The target is the SSB domain of the single-stranded DNA-binding protein from Xanthomonas axonopodis pv. citri. Its binding site comprises a helix with both charged and hydrophobic side chains, together with neighbouring strands and loops.

Target sequence: INKVILVGNLGNDPDTKYTQAGMAITRVSLATTSMRKDRDGNNQERTEWHRVVFFGKLGEIAGEYLRKGSQVYVEGELRYDKYTGQDGVEKYSTDIVANEMQMLG

Starting antibody Fv: VH: QITLKESGPTLVKPTQTLTLTCTFSGFSLSTSGGLVSWIRQPPGKALEWLALIYGKVIKFNNPSLKSRLTVTKDTSKNQVVLTMTNMDPVDTATYYCARERLREGLGYWGQGTLVTVSS VL: DIQMTQSPSSLSTSVGDRVTITCRASQGIYRYLAWYQQKPGKAPKLLIYEASTLQSGVASRFSGSGSGTDFTFTISSLQPEDVATYFCQQDVSVTTTFGQGTKLEIK

The predicted pose of the binder on its target:
């Protein structure tokens, strides 16, 4: 099973592009914040940033209705890519390919 | 078991406003997502998508009919409502509401209601 | 709008025969295509989504294939209950569109 469920806030306005065939691709950066105790019992806030991608119909919906700061629920799956950076070093990326989204708040 | 049922007038005069209601059973619009569409089919012709509502605020109308269509959701009544202004005899069709979970096609349809537009 | 063109518009064949219906999109839709069956006086019934995924409860004699612009729907062995009109639908965009339908009859 490859399943991701996130609730978080957009860090930027959506970036929507279109393939040659005209299919929408919308990308967002989604922040999730959690609270954890350290070894001394003090609360530590941690924010994780997620790259989320919406294709086709969902890309059109996300691009039109989401804005920086929007709180959203997202279901999707992990996609891993490997590429060579400008410096010649192999690099890795992780995207969440969304297949469901709900606006919250 | 999710069911949908269209209700509203079956005869409308030209220029009048049509209001159709889609009532859901076995599924709550207040607690569940999903995309609800209105689709019509003129006698002997292809299906034509009219409008959709997704979640609380997301709405899209068919661009060719955009100014004539309004879709709203009433979660307390578990209903989605379509309003279509300035009806014309060419709008005579069977009107359906349908629901999908995204990219899985329209798996749930109402029975449809025939709306005839004539004087 | 993305136009969906079906071929043939009608088809008459015998029980047990293989049936093939094609659907062509006016632009690329990847695999975001669905197939529906509609009997007279009834709402459409979803058979296949994402070009080839069979909907739960649908008989295995139904299948679909294709990607991009050209798609095929197949009934491997026609049964009497399969008499209906069949439609394709592009689901790549919120402005979804349907084919004009193929009326299937038994000789």
């Amino acid at each position: 099973i490859n399943k991701v469920i996130l609730v978080g806030n957009l860090g930027n306005d959506p970036d929507t592009k279109y393939t040659q065939a005209g299919m929408a691709i919308t990308r967002v950066s989604l922040a999730t914040t959690s609270m954890r105790k350290d070894r001394d019992g003090n609360n530590q806030e941690r924010t994780e940033w997620h790259r989320v991608v919406f294709f086709g119909k969902l890309g059109e919906i996300a691009g039109e209705y989401l804005r920086k700061g929007s709180q959203v629920y997202v279901e999707g799956e992990l996609r891993y890519d490997k590429y060579t950076g400008q410096d010649g070093v192999e690099k890795y990326s992780t995207d969440i390919v969304a297949n469901e989204m709900q606006m919250l708040g | 078991q999710i069911t949908l049922k269209e209700s509203g007038p079956t005869l409308v005069k030209p220029t009048q406003t049509l209001t159709l209601t889609c009532t859901f059973s076995g599924f709550s619009l207040s607690t569940s997502g999903g995309l609800v569409s209105w689709i019509r089919q003129p006698p002997g012709k292809a299906l034509e998508w009219l409008a959709l509502i997704y979640g609380k605020v997301i709405k899209f109308n068919n661009p060719s009919l955009k100014s004539r269509l309004t879709v709203t959701k009433d979660t307390s009544k578990n209903q989605v409502v379509l309003t279509m202004t300035n009806m014309d005899p060419v709008d005579t069709a069977t009107y359906y509401c349908a629901r999908e979970r995204l990219r899985e096609g329209l798996g749930y349809w109402g029975q449809g209601t025939l709306v005839t537009v004539s004087s | 709008d993305i136009q969906m063109t079906q071929s043939p518009s009608s088809l008459s064949t015998s029980v047990g025969d293989r049936v093939t219906i094609t659907c062509r999109a006016s632009q690329g839709i990847y695999r975001y295509l669905a197939w529906y069956q509609q009997k007279p006086g009834k709402a459409p019934k979803l058979l296949i989504y994402e070009a080839s995924t069979l909907q739960s409860g649908v008989a295995s004699r139904f299948s679909g294939s294709g990607s991009g612009t050209d798609f095929t729907f197949t009934i491997s062995s026609l049964q009497p209950e399969d008499v209906a009109t069949y439609f394709c639908q592009q689901d790549v965009s919120v402005t979804t569109t349907f084919g004009q339908g193929t009326k299937l009859e038994i000789k």

Binder residues carry H: for the heavy chain or L: for the light chain and are numbered sequentially along each chain; target residues have no prefix. All structures and changes in binding are computed, and none has been checked by experiment. Each mutant is built on and compared with the parent, the best design so far.

The first mutant is L:V92Q + L:S93V, in CDR-L3. In the parent, L:V92 rests against M23 and shares a backbone hydrogen bond with K57, while L:S93 hydrogen-bonds to E60. Owing to these replacements, the complex is predicted to weaken. L:Q92 preserves the valine's contacts, but L:V93 only grazes K57 and E60. Losing a polar partner for E60 is a plausible cause, although neither replacement is tested alone.

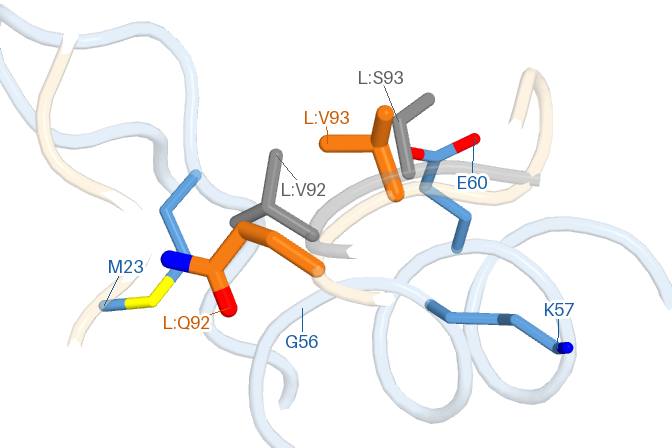
L:V92Q + L:S93V beside M23, K57 and E60, with old side chains gray, new ones orange and target residues blue. Only one of the repeated predictions is pictured each time, with dashes for its possible hydrogen bonds; some don't hold up in repeat predictions, and the text doesn't count them.

H:R101N replaces a CDR-H3 arginine that forms a salt bridge with target E100. Against the parent, predicted binding is about equivalent, and the arginine stays. H:N101 makes no steady contact, but H:Y54 now meets M101 and H:R103 bonds to the F55 backbone. The salt bridge appears dispensable, or these contacts offset its loss.

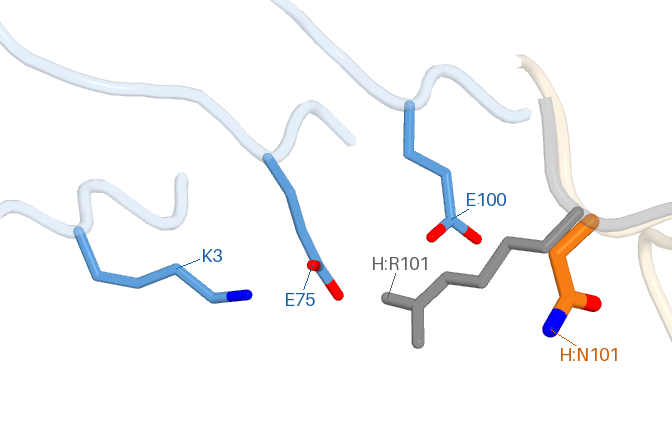
H:R101N with target K3, E75 and E100.

H:K59A + H:F60R + L:V94W alters residues along the helix. The H:K59 backbone bonds to Y65, H:F60 covers I61, E64 and Y65, and L:V94 lies against K57, E60 and I61. Introducing these replacements greatly lowers predicted affinity. The mutant cannot be placed reliably on the target, so its contacts are unknown. A charge beside I61 and a bulky ring in the valine's space could each disrupt the fit.

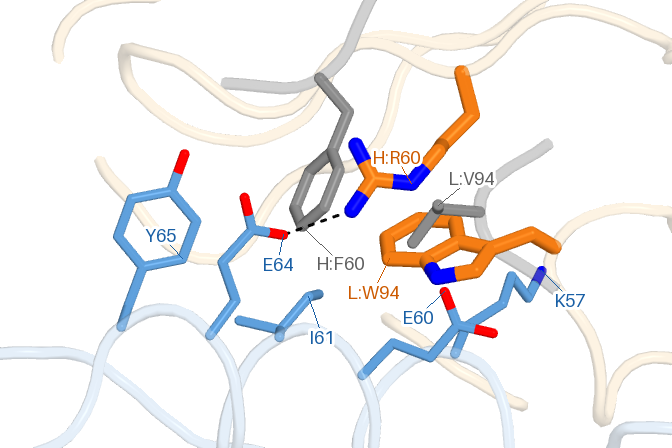
L:V94W and H:F60R with K57, E60, I61, E64 and Y65.

H:F60W + L:Q27Y + L:G28I enlarges the ring over the helix and changes CDR-L1, where L:Q27 bonds to the A21 backbone and L:G28 skims A21. This mutant may well bind less tightly than the parent, according to the prediction. H:W60 extends to E60, L:Y27 trades the hydrogen bond for packing against A21, and L:I28 remains peripheral. H:Y54 also leaves I61 for M101, so the added bulk may disturb existing packing.

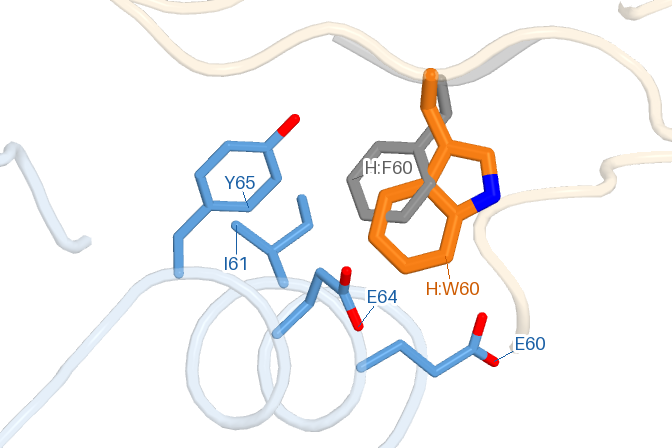
H:F60W with E60, I61, E64 and Y65.

H:K59F + L:Y30V replaces the lysine whose backbone bonds to Y65 and a tyrosine that bonds to T19 and touches M23. With this pair, the modelled association seems to deteriorate. H:F59 retains the backbone bond and L:V30 still reaches M23, but the bond to T19 disappears, as does that between L:Q27 and A21. These losses may outweigh new heavy-chain backbone bonds to E100 and Q102.

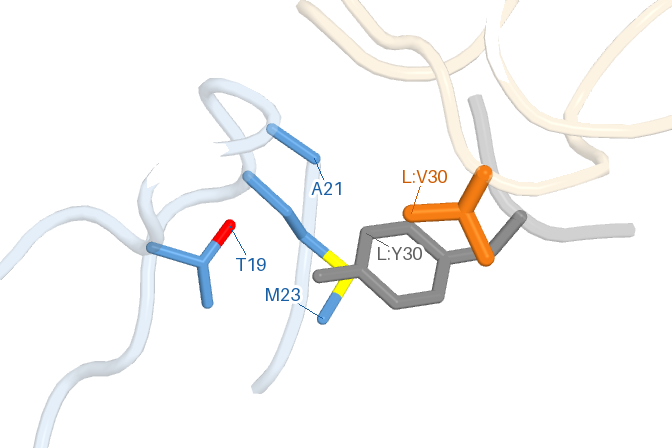
L:Y30V with T19, A21 and M23.

H:V57L + L:G28I changes residues at the rim, with H:V57 just brushing Y65 and M103 and L:G28 close to A21. After these replacements, the complex is predicted to stay about as stable as before, and neither is kept. H:L57 and L:I28 still make only glancing contact, which probably explains why their larger hydrophobic surfaces add little.

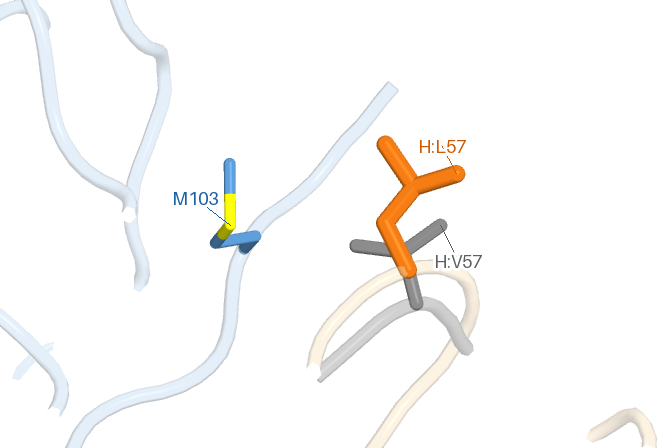
H:V57L with M103.

H:G33S + H:F60Y changes a CDR-H1 glycine that scarcely reaches Q102 and the phenylalanine over I61, E64 and Y65. Compared with the parent, predicted binding is stronger, and this mutant becomes the parent. H:S33 packs against Q102 and hydrogen-bonds to it, while H:Y60 keeps the ring's contacts and adds a bond to E64. Each hydroxyl seems to find a polar partner at little cost in space, though their contributions cannot be separated.

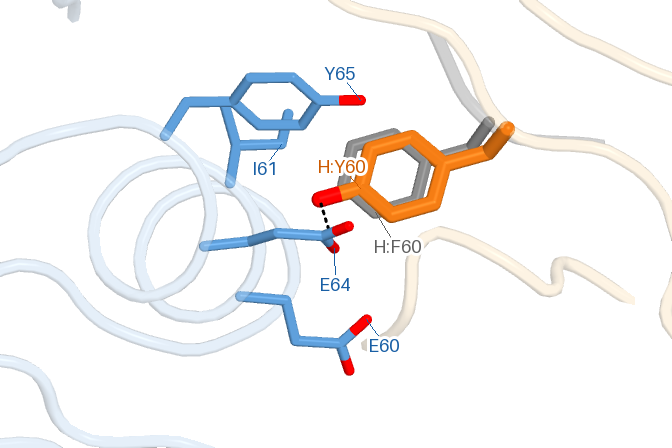
H:F60Y with E60, I61, E64 and Y65.

L:S93R + L:V94T + L:T96S returns to CDR-L3. L:S93 and the L:V94 backbone bond to E60, the valine side chain meets K57, E60 and I61, and L:T96 has no lasting contact. Introducing the set leaves predicted affinity about the same, so the parent stands. L:R93 forms a salt bridge with E60, L:T94 adds a hydrogen bond to it, and L:S96 stays free. Lost bonds from H:R103 and L:Q27 to the backbones of A98 and A21 may cancel these gains.

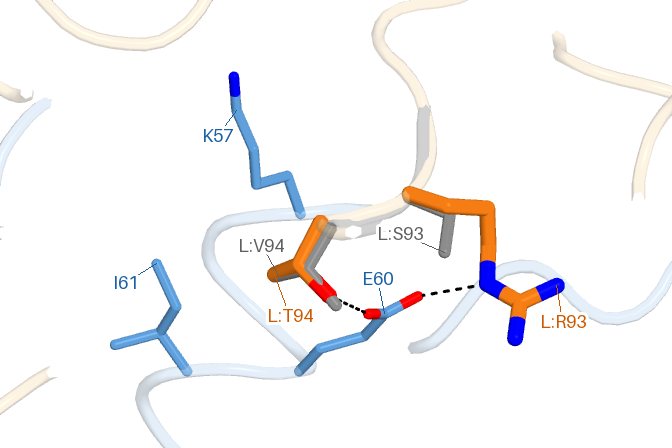
L:V94T and L:S93R with K57, E60 and I61.

The next mutant carries only L:S93R, replacing the serine bonded to E60. Taken alone, it is expected to bind more tightly than the parent, and it is carried forward. Here the arginine hydrogen-bonds to the backbone of A21 and G22, while the L:V94 backbone releases E60. Its length probably gives access to acceptors beyond a serine's reach. The comparison suggests that L:V94T, L:T96S or both masked its benefit in the previous mutant.

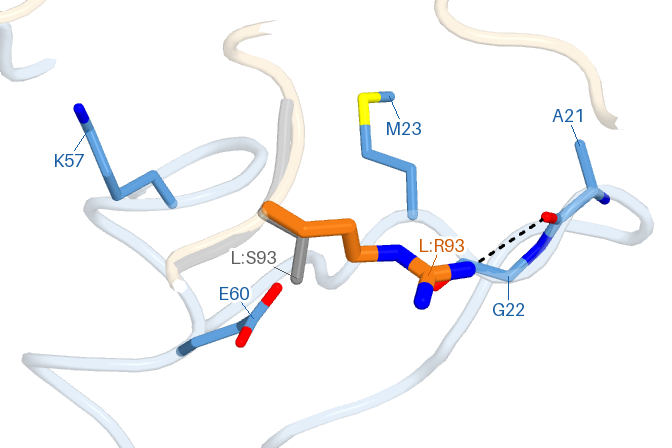
L:S93R with A21, G22, M23, K57 and E60.

H:V57H + L:Q27W + L:R93W replaces that backbone-bonding arginine, a valine now resting on M103 and a glutamine now only skimming A21. With these replacements, the computed association seems to deteriorate sharply. L:W93 spreads over Y18, G22, M23, A24 and E60, L:W27 meets A21, and H:H57 loses M103. Broad aromatic contact may be a poor substitute for the arginine's hydrogen bonds, but the other replacements could share the blame.

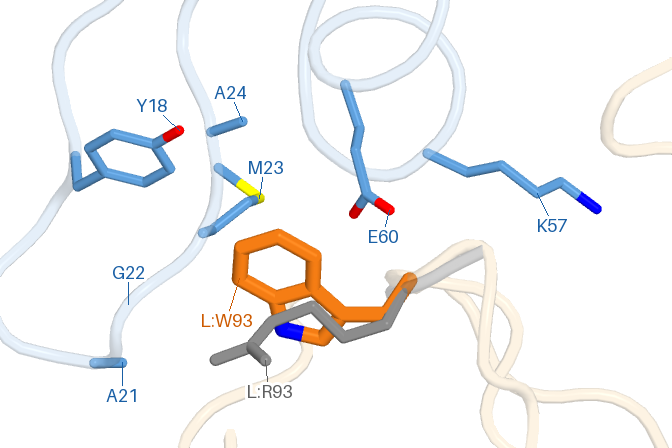
L:R93W with Y18, A21, G22, M23, A24 and E60.

H:L35F enlarges a CDR-H1 leucine that hardly reaches K57. With the replacement made, the complex is predicted to remain about as strong as before, and the parent is retained. H:F35 lies against K57, L58 and I61, and nearby H:S33, H:Y54 and H:I58 also gain packing. The contacts do not explain why this fuller fit brings no clear benefit.

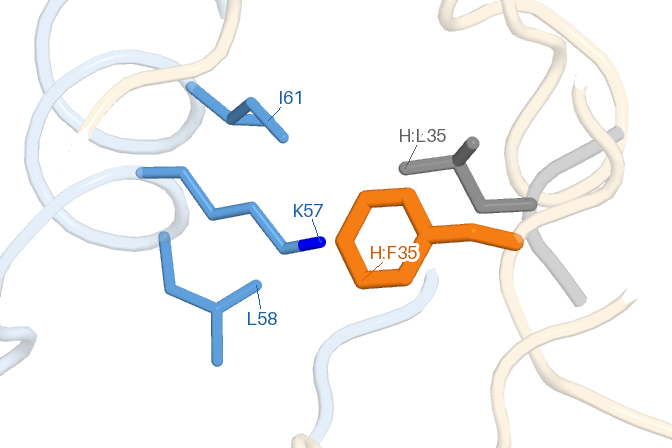
H:L35F with K57, L58 and I61.

H:Y54I + L:Q27Y replaces a CDR-H2 tyrosine that hydrogen-bonds to target E100 and the M101 backbone, along with the glutamine near A21. Relative to the parent, predicted binding is weaker. H:I54 merely grazes I61, while L:Y27 rests against A21. Isoleucine lacks the tyrosine's reach and hydroxyl, which is the likely cause, although L:Q27Y also appears in an earlier mutant predicted to be weaker.

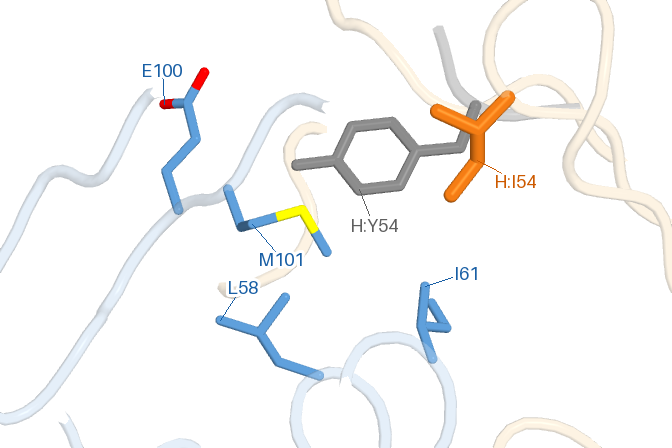
H:Y54I with target L58, I61, E100 and M101.

H:L35F + H:K56S + L:T53N revisits the leucine near K57 and changes two residues, in CDR-H2 and CDR-L2, that have no steady target contact. Introducing all three raises predicted affinity, making this mutant the parent. H:F35 again covers K57, L58 and I61, H:S33 and H:Y54 gain packing, and the H:G34 backbone bonds to target E100. H:S56 and L:N53 still make no steady contact. Since H:L35F alone makes little difference, one or both probably help indirectly, perhaps through loop shape or charge.

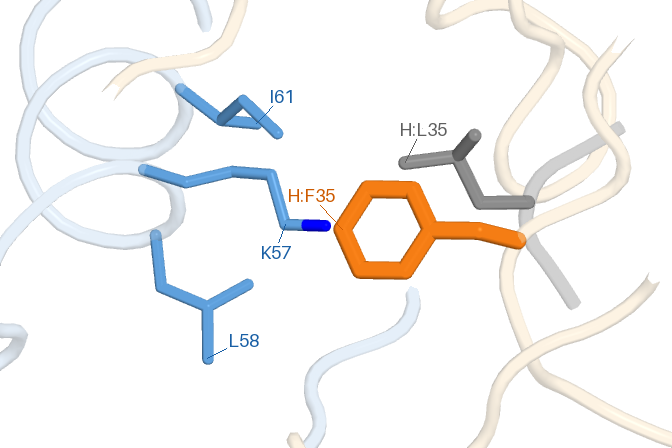
H:L35F, as part of the triple mutant, with K57, L58 and I61.

H:Y60F + H:L102P removes the hydroxyl bonded to E64 and replaces a leucine that touches E75 and N99 and bonds through its backbone to target E100. By the prediction, this mutant may well bind less tightly than the parent. H:F60 keeps its packing and H:P102 lies against L58, N99 and E100, but the hydrogen bonds at both positions vanish, along with that from H:G34. Proline has no backbone NH and restricts the loop, which may compound the loss of the hydroxyl.

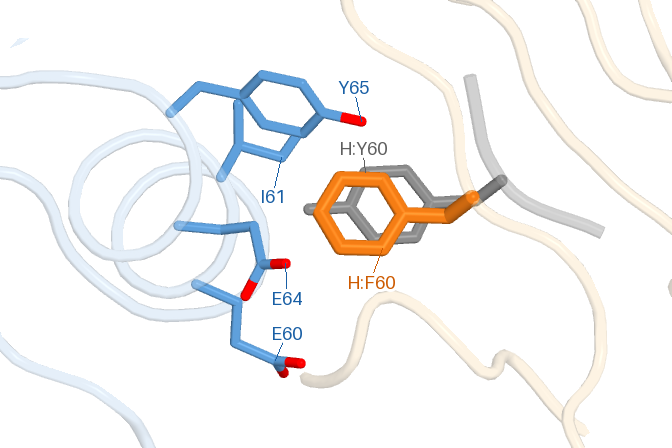
H:Y60F with E60, I61, E64 and Y65.

H:S33G + H:F35L + H:Y54Q reverses two inherited replacements and changes the nearby tyrosine. In the parent, H:S33 bonds to target E100, H:F35 covers K57, L58 and I61, and H:Y54 spans L58, I61, E100 and M101. With these replacements, the modelled association seems to deteriorate slightly. H:G33 makes a backbone bond to Q102, H:L35 keeps only I61, and H:Q54 meets Q102 while preserving the tyrosine's bond to the M101 backbone. That bond, which isoleucine could not supply, may soften the loss of aromatic packing.

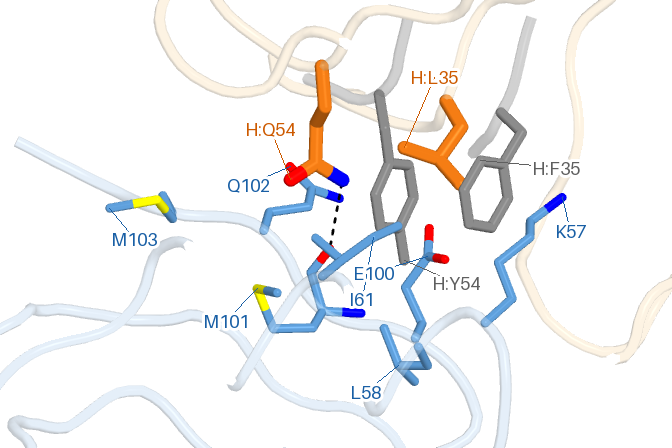
H:Y54Q and H:F35L with target K57, L58, I61, E100, M101 and Q102.

The best design overall carries H:G33S + H:L35F + H:K56S + H:F60Y + L:T53N + L:S93R. It is predicted to bind far better than the starting Fv, and its interface is modelled with confidence.

Final sequence: VH: QITLKESGPTLVKPTQTLTLTCTFSGFSLSTSSGFVSWIRQPPGKALEWLALIYGSVIKYNNPSLKSRLTVTKDTSKNQVVLTMTNMDPVDTATYYCARERLREGLGYWGQGTLVTVSS VL: DIQMTQSPSSLSTSVGDRVTITCRASQGIYRYLAWYQQKPGKAPKLLIYEASNLQSGVASRFSGSGSGTDFTFTISSLQPEDVATYFCQQDVRVTTTFGQGTKLEIK

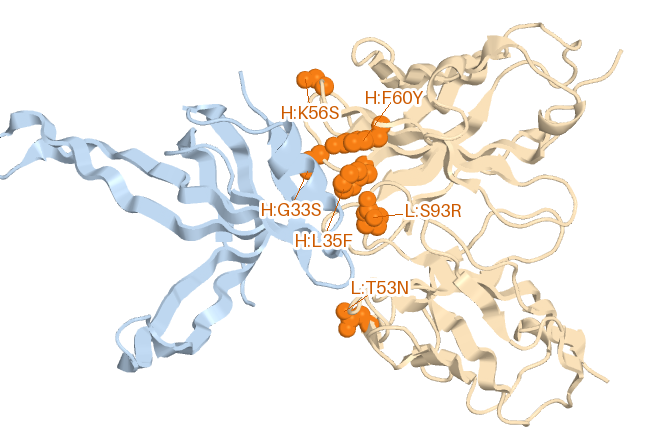
The final complex, with the target pale blue, the binder pale orange and side chains that differ from the start shown as orange spheres.

For this target, the predictions favor hydrophobic cover over L58, I61 and Y65, bordered by polar contacts. H:F35, H:Y54, H:I58, H:Y60 and the compact L:V94 supply that cover. Tyrosine suits H:54 and H:60, probably because it can pack while bonding to the M101 backbone or to E64. Small residues at H:33 and H:34 bond to target E100, as does the H:L102 backbone, while L:Y32 and L:V92 cover M23.

Around this core, the favored design pairs K57 with the acidic H:E100 and L:D91. Arginine at L:93 is the only replacement predicted to help on its own, and it can reach either the A21 and G22 backbone or, as in the final complex, E60. H:R101 pairs with E75, although an early mutant tolerates its loss.

The predictions disfavor mutants that put hydrophobic residues at L:93, arginine or tryptophan at H:60, large rings at L:27 or L:94, or proline at H:102, and those that remove side-chain hydrogen bonding from H:54 or L:30. Each of these cautions comes from combined replacements, so individual blame remains uncertain. Added contact alone does not reliably improve predicted binding, and the favored designs match packing with hydrogen-bond partners for the target's acidic side chains and exposed backbone.